# Minibinder design review: endoribonuclease YbeY

The binder covered a stretch of β-strands and adjoining loops on endoribonuclease YbeY from Kordiimonadales, a surface with a hydrophobic centre and a largely acidic rim. All structures and binding outcomes here were computed, and none was measured.

Target sequence: MSEAASLHPSKFSLISVPDALDLEIEFSGPEGVGCLQATQQEIIEASVVSALGAGISGPLPPAEIFVQLVDDDKSHGLNQEYRGKEKPTNVLSFPGVEPDDLPDMLKQAAQGGPPVLLGDLVIASSVVAAEAEEQNKSFGDHLAHLTVHGVLHLLGYDHMEEDAANEMEELERSILSTLGISDPYEAES

Starting design, a helical minibinder of 67 residues: NIYELIASLNYISAEMYKLFSILFAIHRELRRMRKYGDYDEELFRELEELFDEYMEEAKELYEKERQ

The two are predicted to dock like this:
Amino acid sequence: MSEAASLHPSKFSLISVPDALDLEIEFSGPEGVGCLQATQQEIIEASVVSALGAGISGPLPPAEIFVQLVDDDKSHGLNQEYRGKEKPTNVLSFPGVEPDDLPDMLKQAAQGGPPVLLGDLVIASSVVAAEAEEQNKSFGDHLAHLTVHGVLHLLGYDHMEEDAANEMEELERSILSTLGISDPYEAES
Amino acid sequence: NIYELIASLNYISAEMYKLFSILFAIHRELRRMRKYGDYDEELFRELEELFDEYMEEAKELYEKERQ
């Protein structure tokens, strides 16, 4: 903690991970597992905690989530040439519990059952950096947005009717506002 | 490894997503077994072999979809 004490506190450092949440965050570089930067860890922690707080009613029961930040710096330029039809992959969610089962699993965990395995997020840091630069956003704000987006997917938010997508965007805006981040869905003209 | 493969994708088909869902489910179990140390070594190796089999299937699908 001594190295972190010499830095100016970020808006993300105001949010702590509750004891009930087992949040593991790893960084994978081109040569394997690397070290996560302290600021990246703070951003992901704050984003996950805020999204869970908004997406789950009541106190969070024992739960586990894994976040992998992947550095794929070589694919950013190459992917743009091959992908005239599609956007690069920036965040993927792999739920550990089917959305319909999640309420029962949360209830069981709250009553002394095993922790809920919420699932895995995979975030491509090179894509986050490129998108943040393109949109004149800080890396941290964009990383927070994509992390919130991914957590809401783990909770089942982006799979229902067309109204569900609008509801998800409104929730994302609300969560990001609590993190001090302006509306990511405002139109640019 | 699985993270290198997923980082190489510019599109995830429904079939590929199902394979990754299986891979991440096995990977989560392996992580939990290592973290808590309460595991059968033979079962752990069997899960590693299963992971490798699905990983090979995902690589094959990746190459097929690039065609």
């Amino acid at each position: 903690m001594s190295e972190a004490a010499s830095l100016h506190p970020s808006k993300f450092s105001l949010i702590s991970v509750p004891d009930a949440l087992d949040l593991e965050i790893e960084f994978s570089g081109p040569e394997g597992v690397g070290c996560l930067q302290a600021t990246q860890q703070e951003i992901i922690e704050a984003s996950v905690v805020s999204a869970l707080g908004a997406g789950i009613s009541g106190p969070l029961p024992p739960a586990e989530i894994f976040v992998q930040l992947v550095d794929d710096d070589k694919s950013h330029g190459l992917n743009q040439e091959y992908r005239g039809k599609e956007k690069p992959t920036n965040v993927l969610s792999f739920p550990g519990v089917e959305p319909d089962d999640l309420p029962d699993m949360l209830k069981q965990a709250a009553q002394g059952g095993p922790p809920v395995l919420l699932g895995d997020l995979v975030i491509a840091s090179s894509v986050v950096a490129a998108e943040a630069e393109e949109q004149n956003k800080s890396f941290g704000d964009h990383l927070a947005h994509l992390t919130v987006h991914g957590v809401l997917h783990l909770l089942g938010y982006d799979h229902m009717e067309e109204d569900a997508a609008n509801e998800m965007e409104e929730l994302e805006r609300s969560i990001l506002s609590t993190l001090g981040i302006s509306d990511p869905y405002e139109a640019e003209s | 490894n699985i993270y290198e493969l997923i980082a190489s994708l510019n599109y995830i088909s429904a079939e590929m997503y199902k394979l990754f869902s299986i891979l991440f489910a096995i990977h989560r179990e392996l992580r939990r077994m290592r973290k808590y140390g309460d595991y059968d070594e033979e079962l752990f190796r069997e899960l590693e072999e299963l992971f490798d089999e699905y990983m090979e299937e995902a690589k094959e699908l990746y190459e097929k979809e690039r065609q």

In the starting model, binder helix 1 lay against target Gln68, Val70, Phe94 and Val122, and the following loop reached target Glu86 and Leu92. Helix 2 crossed target Phe94 and formed salt bridges with Asp120 and Asp22. Each design was made from and compared with the template, meaning the best design up to that point.

## 1. Isoleucine 6 to glutamine

After mutation of isoleucine 6 to glutamine, predicted binding was far worse than that of the template. Ile6, in helix 1, had rested on target Phe94 and Val122. The variant could not be placed reliably, so its contacts were unknown, but burying a polar amide on that hydrophobic surface was probably costly.

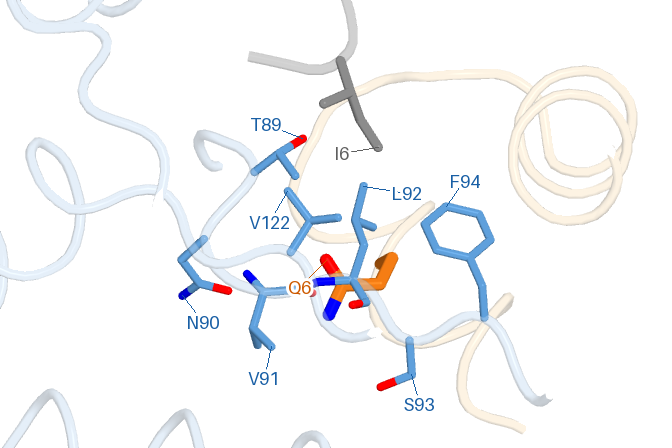
Isoleucine 6 to glutamine, overlaid on the template's pose near target Leu92, Phe94 and Val122, with the old side chain gray, the new one orange and target residues blue. In every panel, a dashed line is a polar contact in that particular model; some don't hold up in repeat predictions, and the text doesn't count them.

## 2. Arginine 28 to phenylalanine

According to the model, arginine 28 to phenylalanine decreased binding. Arg28, in helix 2, had formed a salt bridge with target Asp120 and a hydrogen bond to the backbone of Phe94. The new ring lay against target Phe94, Gly96, Gly119 and Asp120 but could make neither bond. The binder shifted and gained backbone hydrogen bonds to target Asn79, which apparently did not compensate.

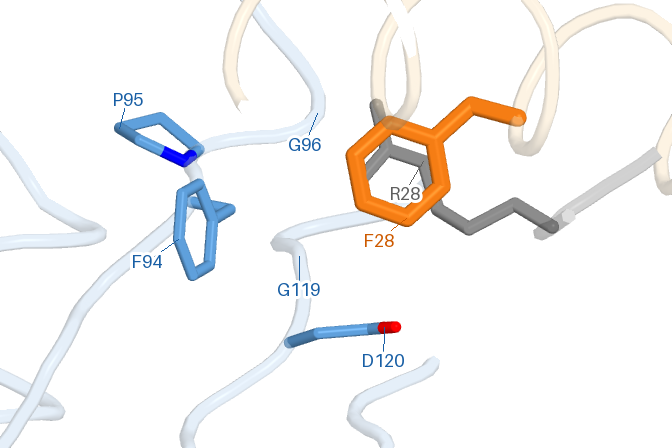
Arginine 28 to phenylalanine beside target Phe94, Gly96 and Asp120.

## 3. Phenylalanine 20 to methionine

Changing phenylalanine 20 to methionine had no net effect on predicted binding, and the template stayed. Both side chains reached from helix 2 to target Phe94, suggesting that this contact did not require an aromatic ring.

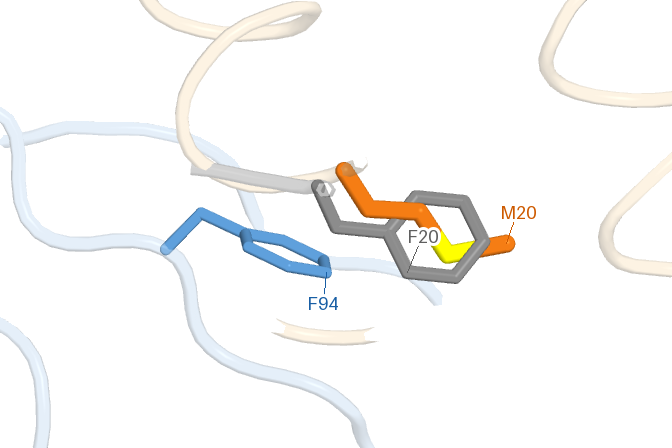
Phenylalanine 20 to methionine beside target Phe94.

## 4. Isoleucine 12 to valine and phenylalanine 24 to methionine

With isoleucine 12 to valine and phenylalanine 24 to methionine, predicted binding was better than the template's, and both mutations were carried forward. Val12 kept the loop's contact with target Leu92. In helix 2, Met24 still touched target Phe94 and Asp120 but gave up Val122. A flexible chain may have fitted better than a rigid ring, although this design could not separate the mutations.

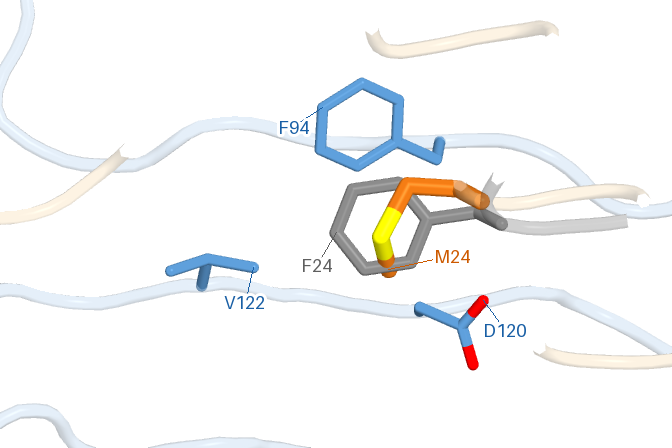
Phenylalanine 24 to methionine among target Phe94, Asp120 and Val122.

## 5. Alanine 14 to methionine and arginine 31 to tryptophan

In the model, alanine 14 to methionine with arginine 31 to tryptophan decreased binding. Position 14, early in helix 2, had no lasting target contact before or after. Trp31 kept the contact with target Phe66 and reached Glu24 and Glu26, but the salt bridge to Asp120 was gone. The pose shifted, and binder Arg28 lost its hydrogen bond to the target backbone. Removing a positive charge beside acidic residues was a plausible cause, though neither mutation was tested alone.

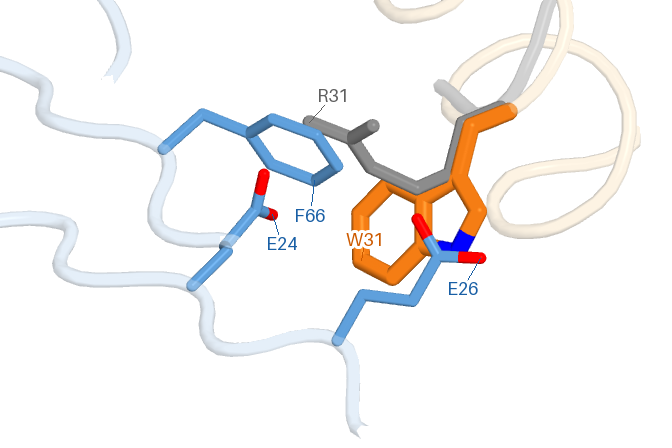
Arginine 31 to tryptophan near target Glu24, Glu26 and Phe66, with the old binder overlaid on the new pose.

## 6. Isoleucine 6 to alanine and tyrosine 11 to arginine

Isoleucine 6 was changed to alanine and tyrosine 11 to arginine, and predicted binding was impaired. In this template Ile6 touched target Leu92 and Val122, whereas alanine only grazed Leu92. In the loop, Tyr11 had lain against target Glu81 and Glu86, and arginine found no stable partner despite its complementary charge. Either loss of packing could have been responsible.

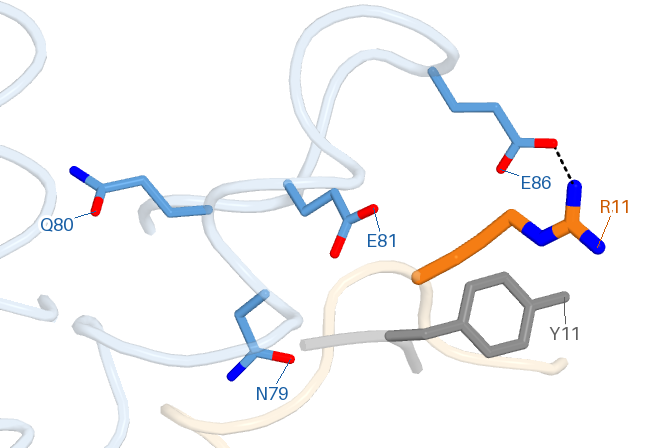
Tyrosine 11 to arginine near target Asn79, Glu81 and Glu86.

## 7. Asparagine 10 to arginine

After asparagine 10 to arginine, computed binding was on par with that of the template, which was retained. Asn10, in the loop, had only brushed target Asn79. Arg10 lay against target Ser75 and Tyr82, with backbone-mediated hydrogen bonds to both and to Thr89. The added contacts brought no evident benefit, perhaps because polar groups must shed water to form them.

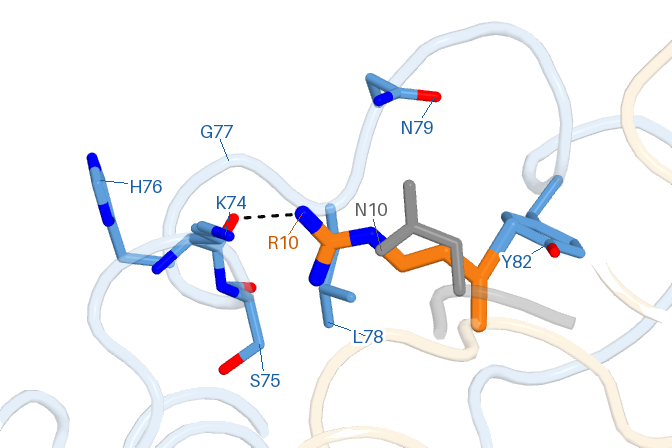
Asparagine 10 to arginine near target Ser75, Asn79 and Tyr82.

## 8. Phenylalanine 20 to glutamine

The model indicated that phenylalanine 20 to glutamine decreased binding. Gln20 still reached target Phe94. Since the similarly sized methionine had been tolerated, the likely problem was a polar amide against the target's hydrophobic ring.

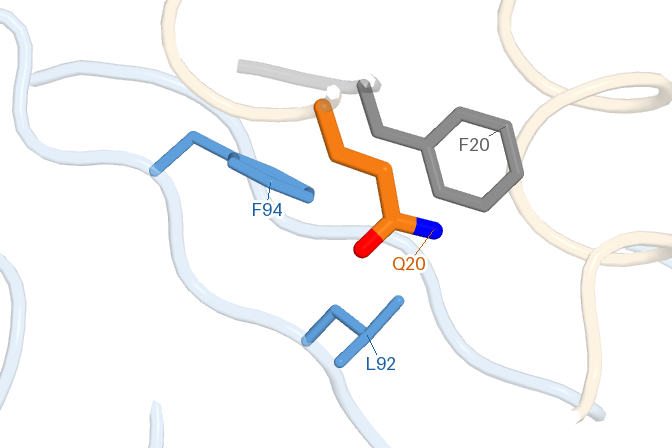
Phenylalanine 20 to glutamine beside target Leu92 and Phe94.

## 9. Phenylalanine 20 to leucine

Changing phenylalanine 20 to leucine greatly enhanced predicted binding, and this design became the template. The partner was still target Phe94, so contacts alone did not explain the gain. Taken with methionine and glutamine, the result suggested that the site favored a nonpolar side chain and that leucine's compact, branched shape fitted best.

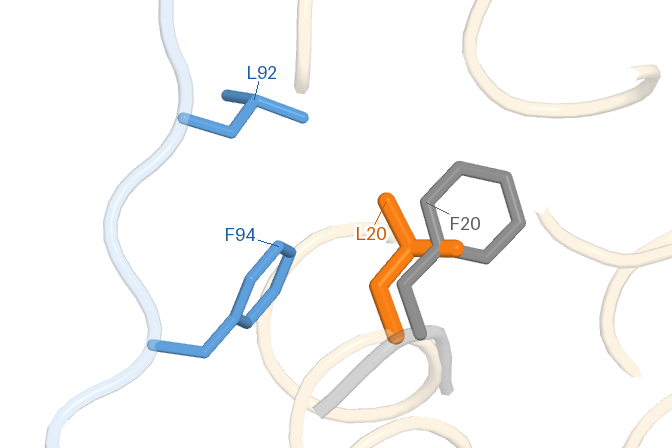
Phenylalanine 20 to leucine beside target Leu92 and Phe94.

## 10. Tyrosine 3 to phenylalanine

After tyrosine 3 to phenylalanine, modelled binding was better than the template's, and the mutation was kept. This helix 1 ring held its contacts with target Gln68, Val70 and Val122 and added Phe66. Without the hydroxyl, it probably settled more easily onto the hydrophobic strands. Binder His27 also reached target Phe66, and binder Arg31 replaced Lys35 as the salt-bridge partner of target Glu24.

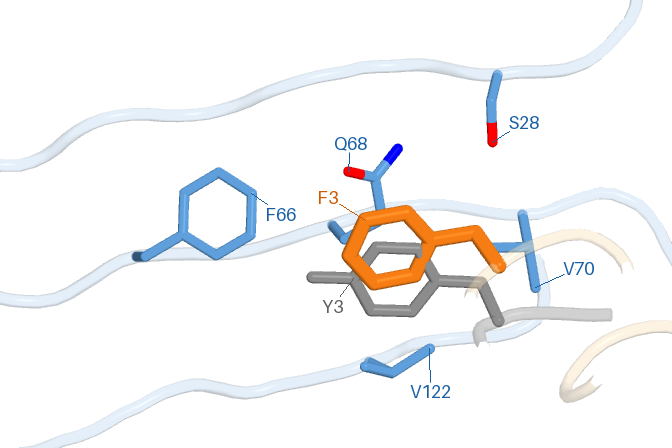
Tyrosine 3 to phenylalanine among target Phe66, Gln68, Val70 and Val122.

## 11. Valine 12 to isoleucine

According to the model, reverting valine 12 to isoleucine left binding essentially unaffected, and valine stayed. Ile12 kept target Leu92 but lost Gln80 and the backbone hydrogen bonds to Asn79 and Glu81, while binder Lys35 regained target Glu24. This neutral reversal suggested that Met24 had supplied the gain in design 4, although the template had changed since.

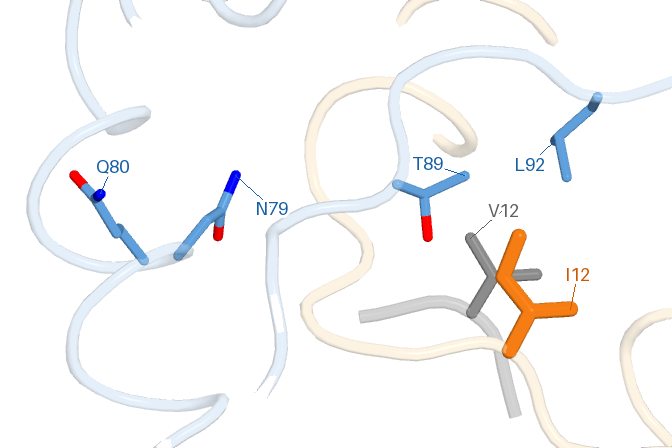
Valine 12 to isoleucine near target Asn79, Gln80 and Leu92.

## 12. Alanine 7 to valine

Changing alanine 7 to valine had no net effect on computed binding, and the mutation was not kept. In helix 1, valine retained target Val70 and Asp72 and added Ala124. Gains and losses elsewhere may have cancelled: binder Met24 reached target Val122, for example, while binder Phe3 left target Phe66.

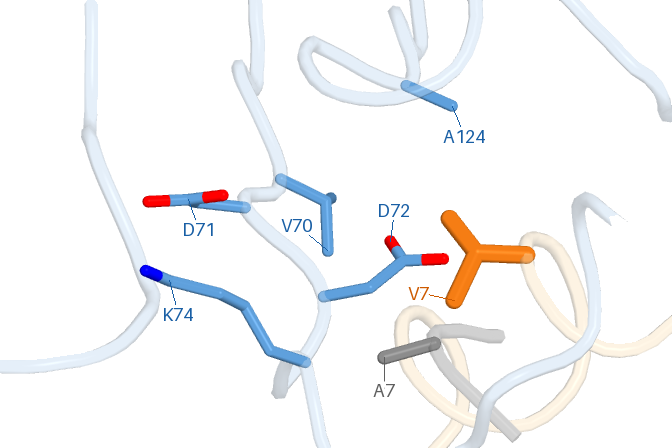
Alanine 7 to valine beside target Val70, Asp72 and Ala124.

## 13. Arginine 28 to asparagine

With arginine 28 to asparagine, predicted binding was worse than the template's. Arg28 had lain along target Leu117 and paired with the charge of Asp120, whereas the shorter, neutral asparagine only hydrogen-bonded to Asp120. Together with design 2, this pointed to a need for both reach and positive charge.

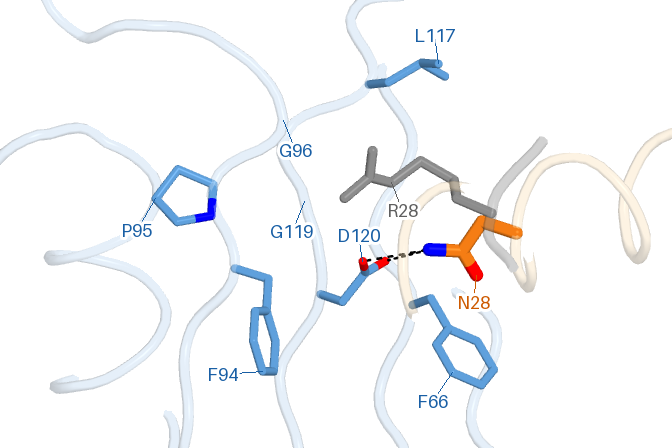
Arginine 28 to asparagine near target Phe94, Leu117 and Asp120.

## 14. Tyrosine 62 to arginine

In the model, tyrosine 62 to arginine left binding about the same, and the template stayed. Neither side chain at this helix 3 position engaged the target. The binder's loop lost contacts with target Asn79 and Gln80, as in design 11, again suggesting that they carried little weight.

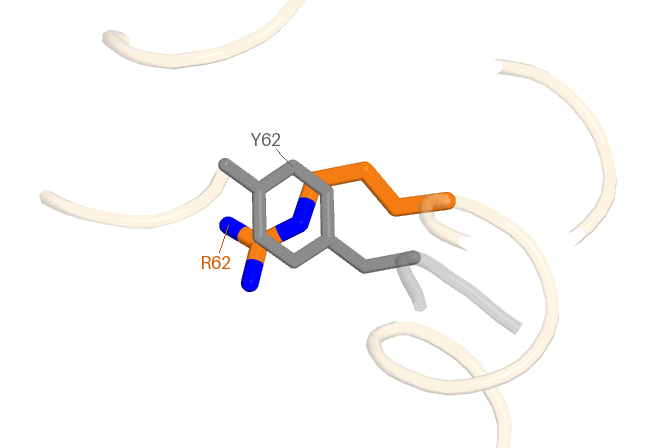
Tyrosine 62 to arginine, with no target residue near enough to show.

## 15. Alanine 14 to arginine

Alanine 14 was changed to arginine, with no net effect on predicted binding or change of template. Here Ala14 had touched target Glu81 and hydrogen-bonded to it through the binder backbone. Arginine made no lasting contact, so a nearby acid did not guarantee a salt bridge.

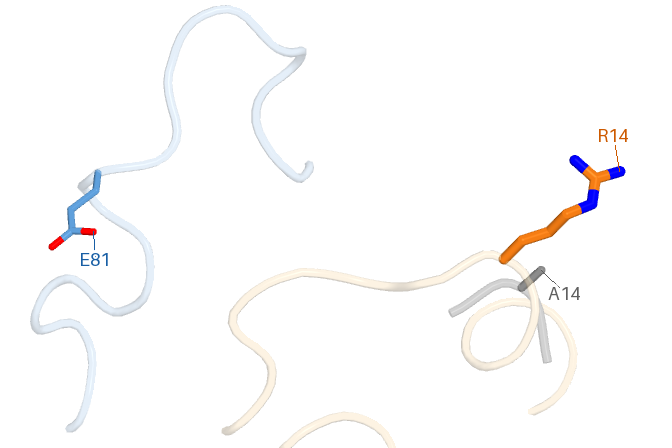
Alanine 14 to arginine near target Glu81.

## 16. Alanine 14 to valine

After alanine 14 to valine, expected binding matched that of the template, which was retained. Valine also lost the contacts with target Glu81. Tolerance of both charged and branched side chains suggested that position 14 mattered little, making Trp31 the likelier cause of the decline in design 5.

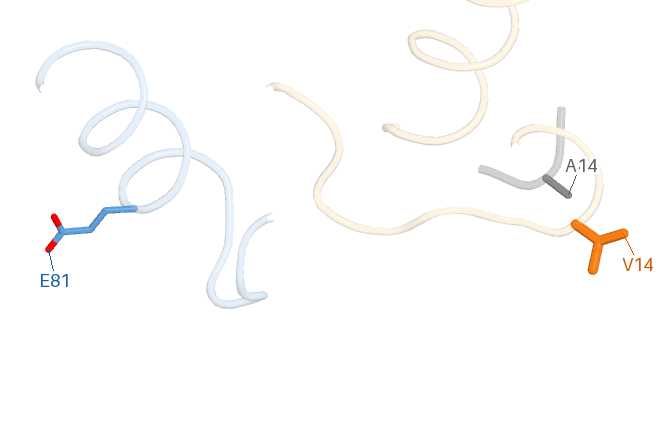
Alanine 14 to valine near target Glu81.

## 17. Alanine 7 to tyrosine and leucine 9 to arginine

According to the model, alanine 7 to tyrosine with leucine 9 to arginine sharply decreased binding. Tyr7 kept target Val70 and Asp72 and added a hydrogen bond to the latter. Loop position 9 went from grazing target Leu78 to grazing Thr89. The binder shifted, and its Phe3 lost target Phe66. A bulky ring may have displaced helix 1 where valine had fitted, but Arg9 could also have disturbed the loop.

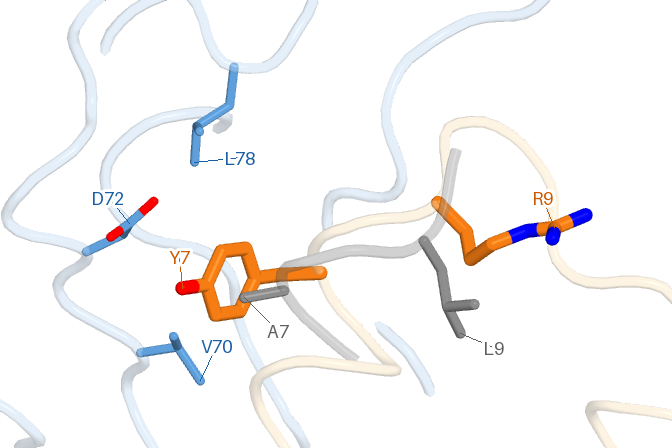
Alanine 7 to tyrosine and leucine 9 to arginine near target Val70, Asp72 and Leu78, with the old binder overlaid on the new pose.

## 18. Methionine 24 to leucine

Changing methionine 24 to leucine severely impaired predicted binding. Both touched target Phe94 and Asp120, so the local contacts did not explain the drop. Elsewhere, binder Phe3, Ala14 and Arg32 lost target Val122, Glu81 and Leu117, respectively. Leucine's forked end may have sat poorly in a space that accepted a slender methionine or a flat phenylalanine.

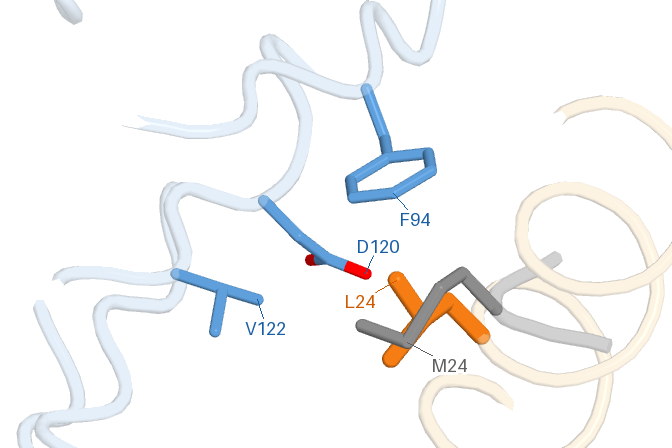
Methionine 24 to leucine among target Phe94, Asp120 and Val122.

## The best design

Design 10 was the best overall, with far better predicted binding than the start. It carried tyrosine 3 to phenylalanine, isoleucine 12 to valine, phenylalanine 20 to leucine and phenylalanine 24 to methionine.

Final sequence: NIFELIASLNYVSAEMYKLLSILMAIHRELRRMRKYGDYDEELFRELEELFDEYMEEAKELYEKERQ

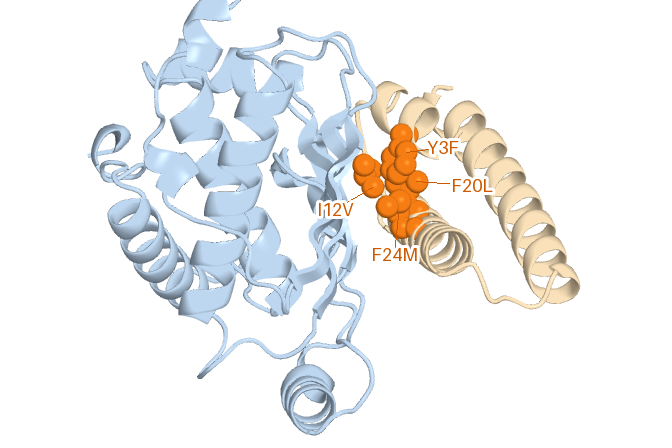
The final complex, with the target pale blue, the binder pale orange and side chains that differ from the start as orange spheres.

## What the target wanted from a binder

The predictions favored well-fitted nonpolar side chains over target Phe66, Val70, Phe94 and Val122. On the binder, that meant phenylalanine at 3, isoleucine at 6, a small residue at 7, leucine at 20 and methionine at 24. Shape appeared to matter as much as hydrophobicity, since leucine was the best residue tried at 20 and very costly at 24.

Along the acidic rim, they favored keeping binder Arg28, and probably Arg31, paired with target Asp120. Binder Tyr17, Arg32, Lys35 and Tyr36 also made polar contacts in the confidently modelled final interface but were never varied. Positions 10, 12, 14 and 62 tolerated the single mutations tried without benefit.

The predictions argued against polar residues at binder positions 6 and 20, leucine at 24 and loss of the charge at 28. Paired mutations gave less certain warnings against shrinking Ile6, placing a large ring at 7 or 31, and putting arginine at 9 or 11.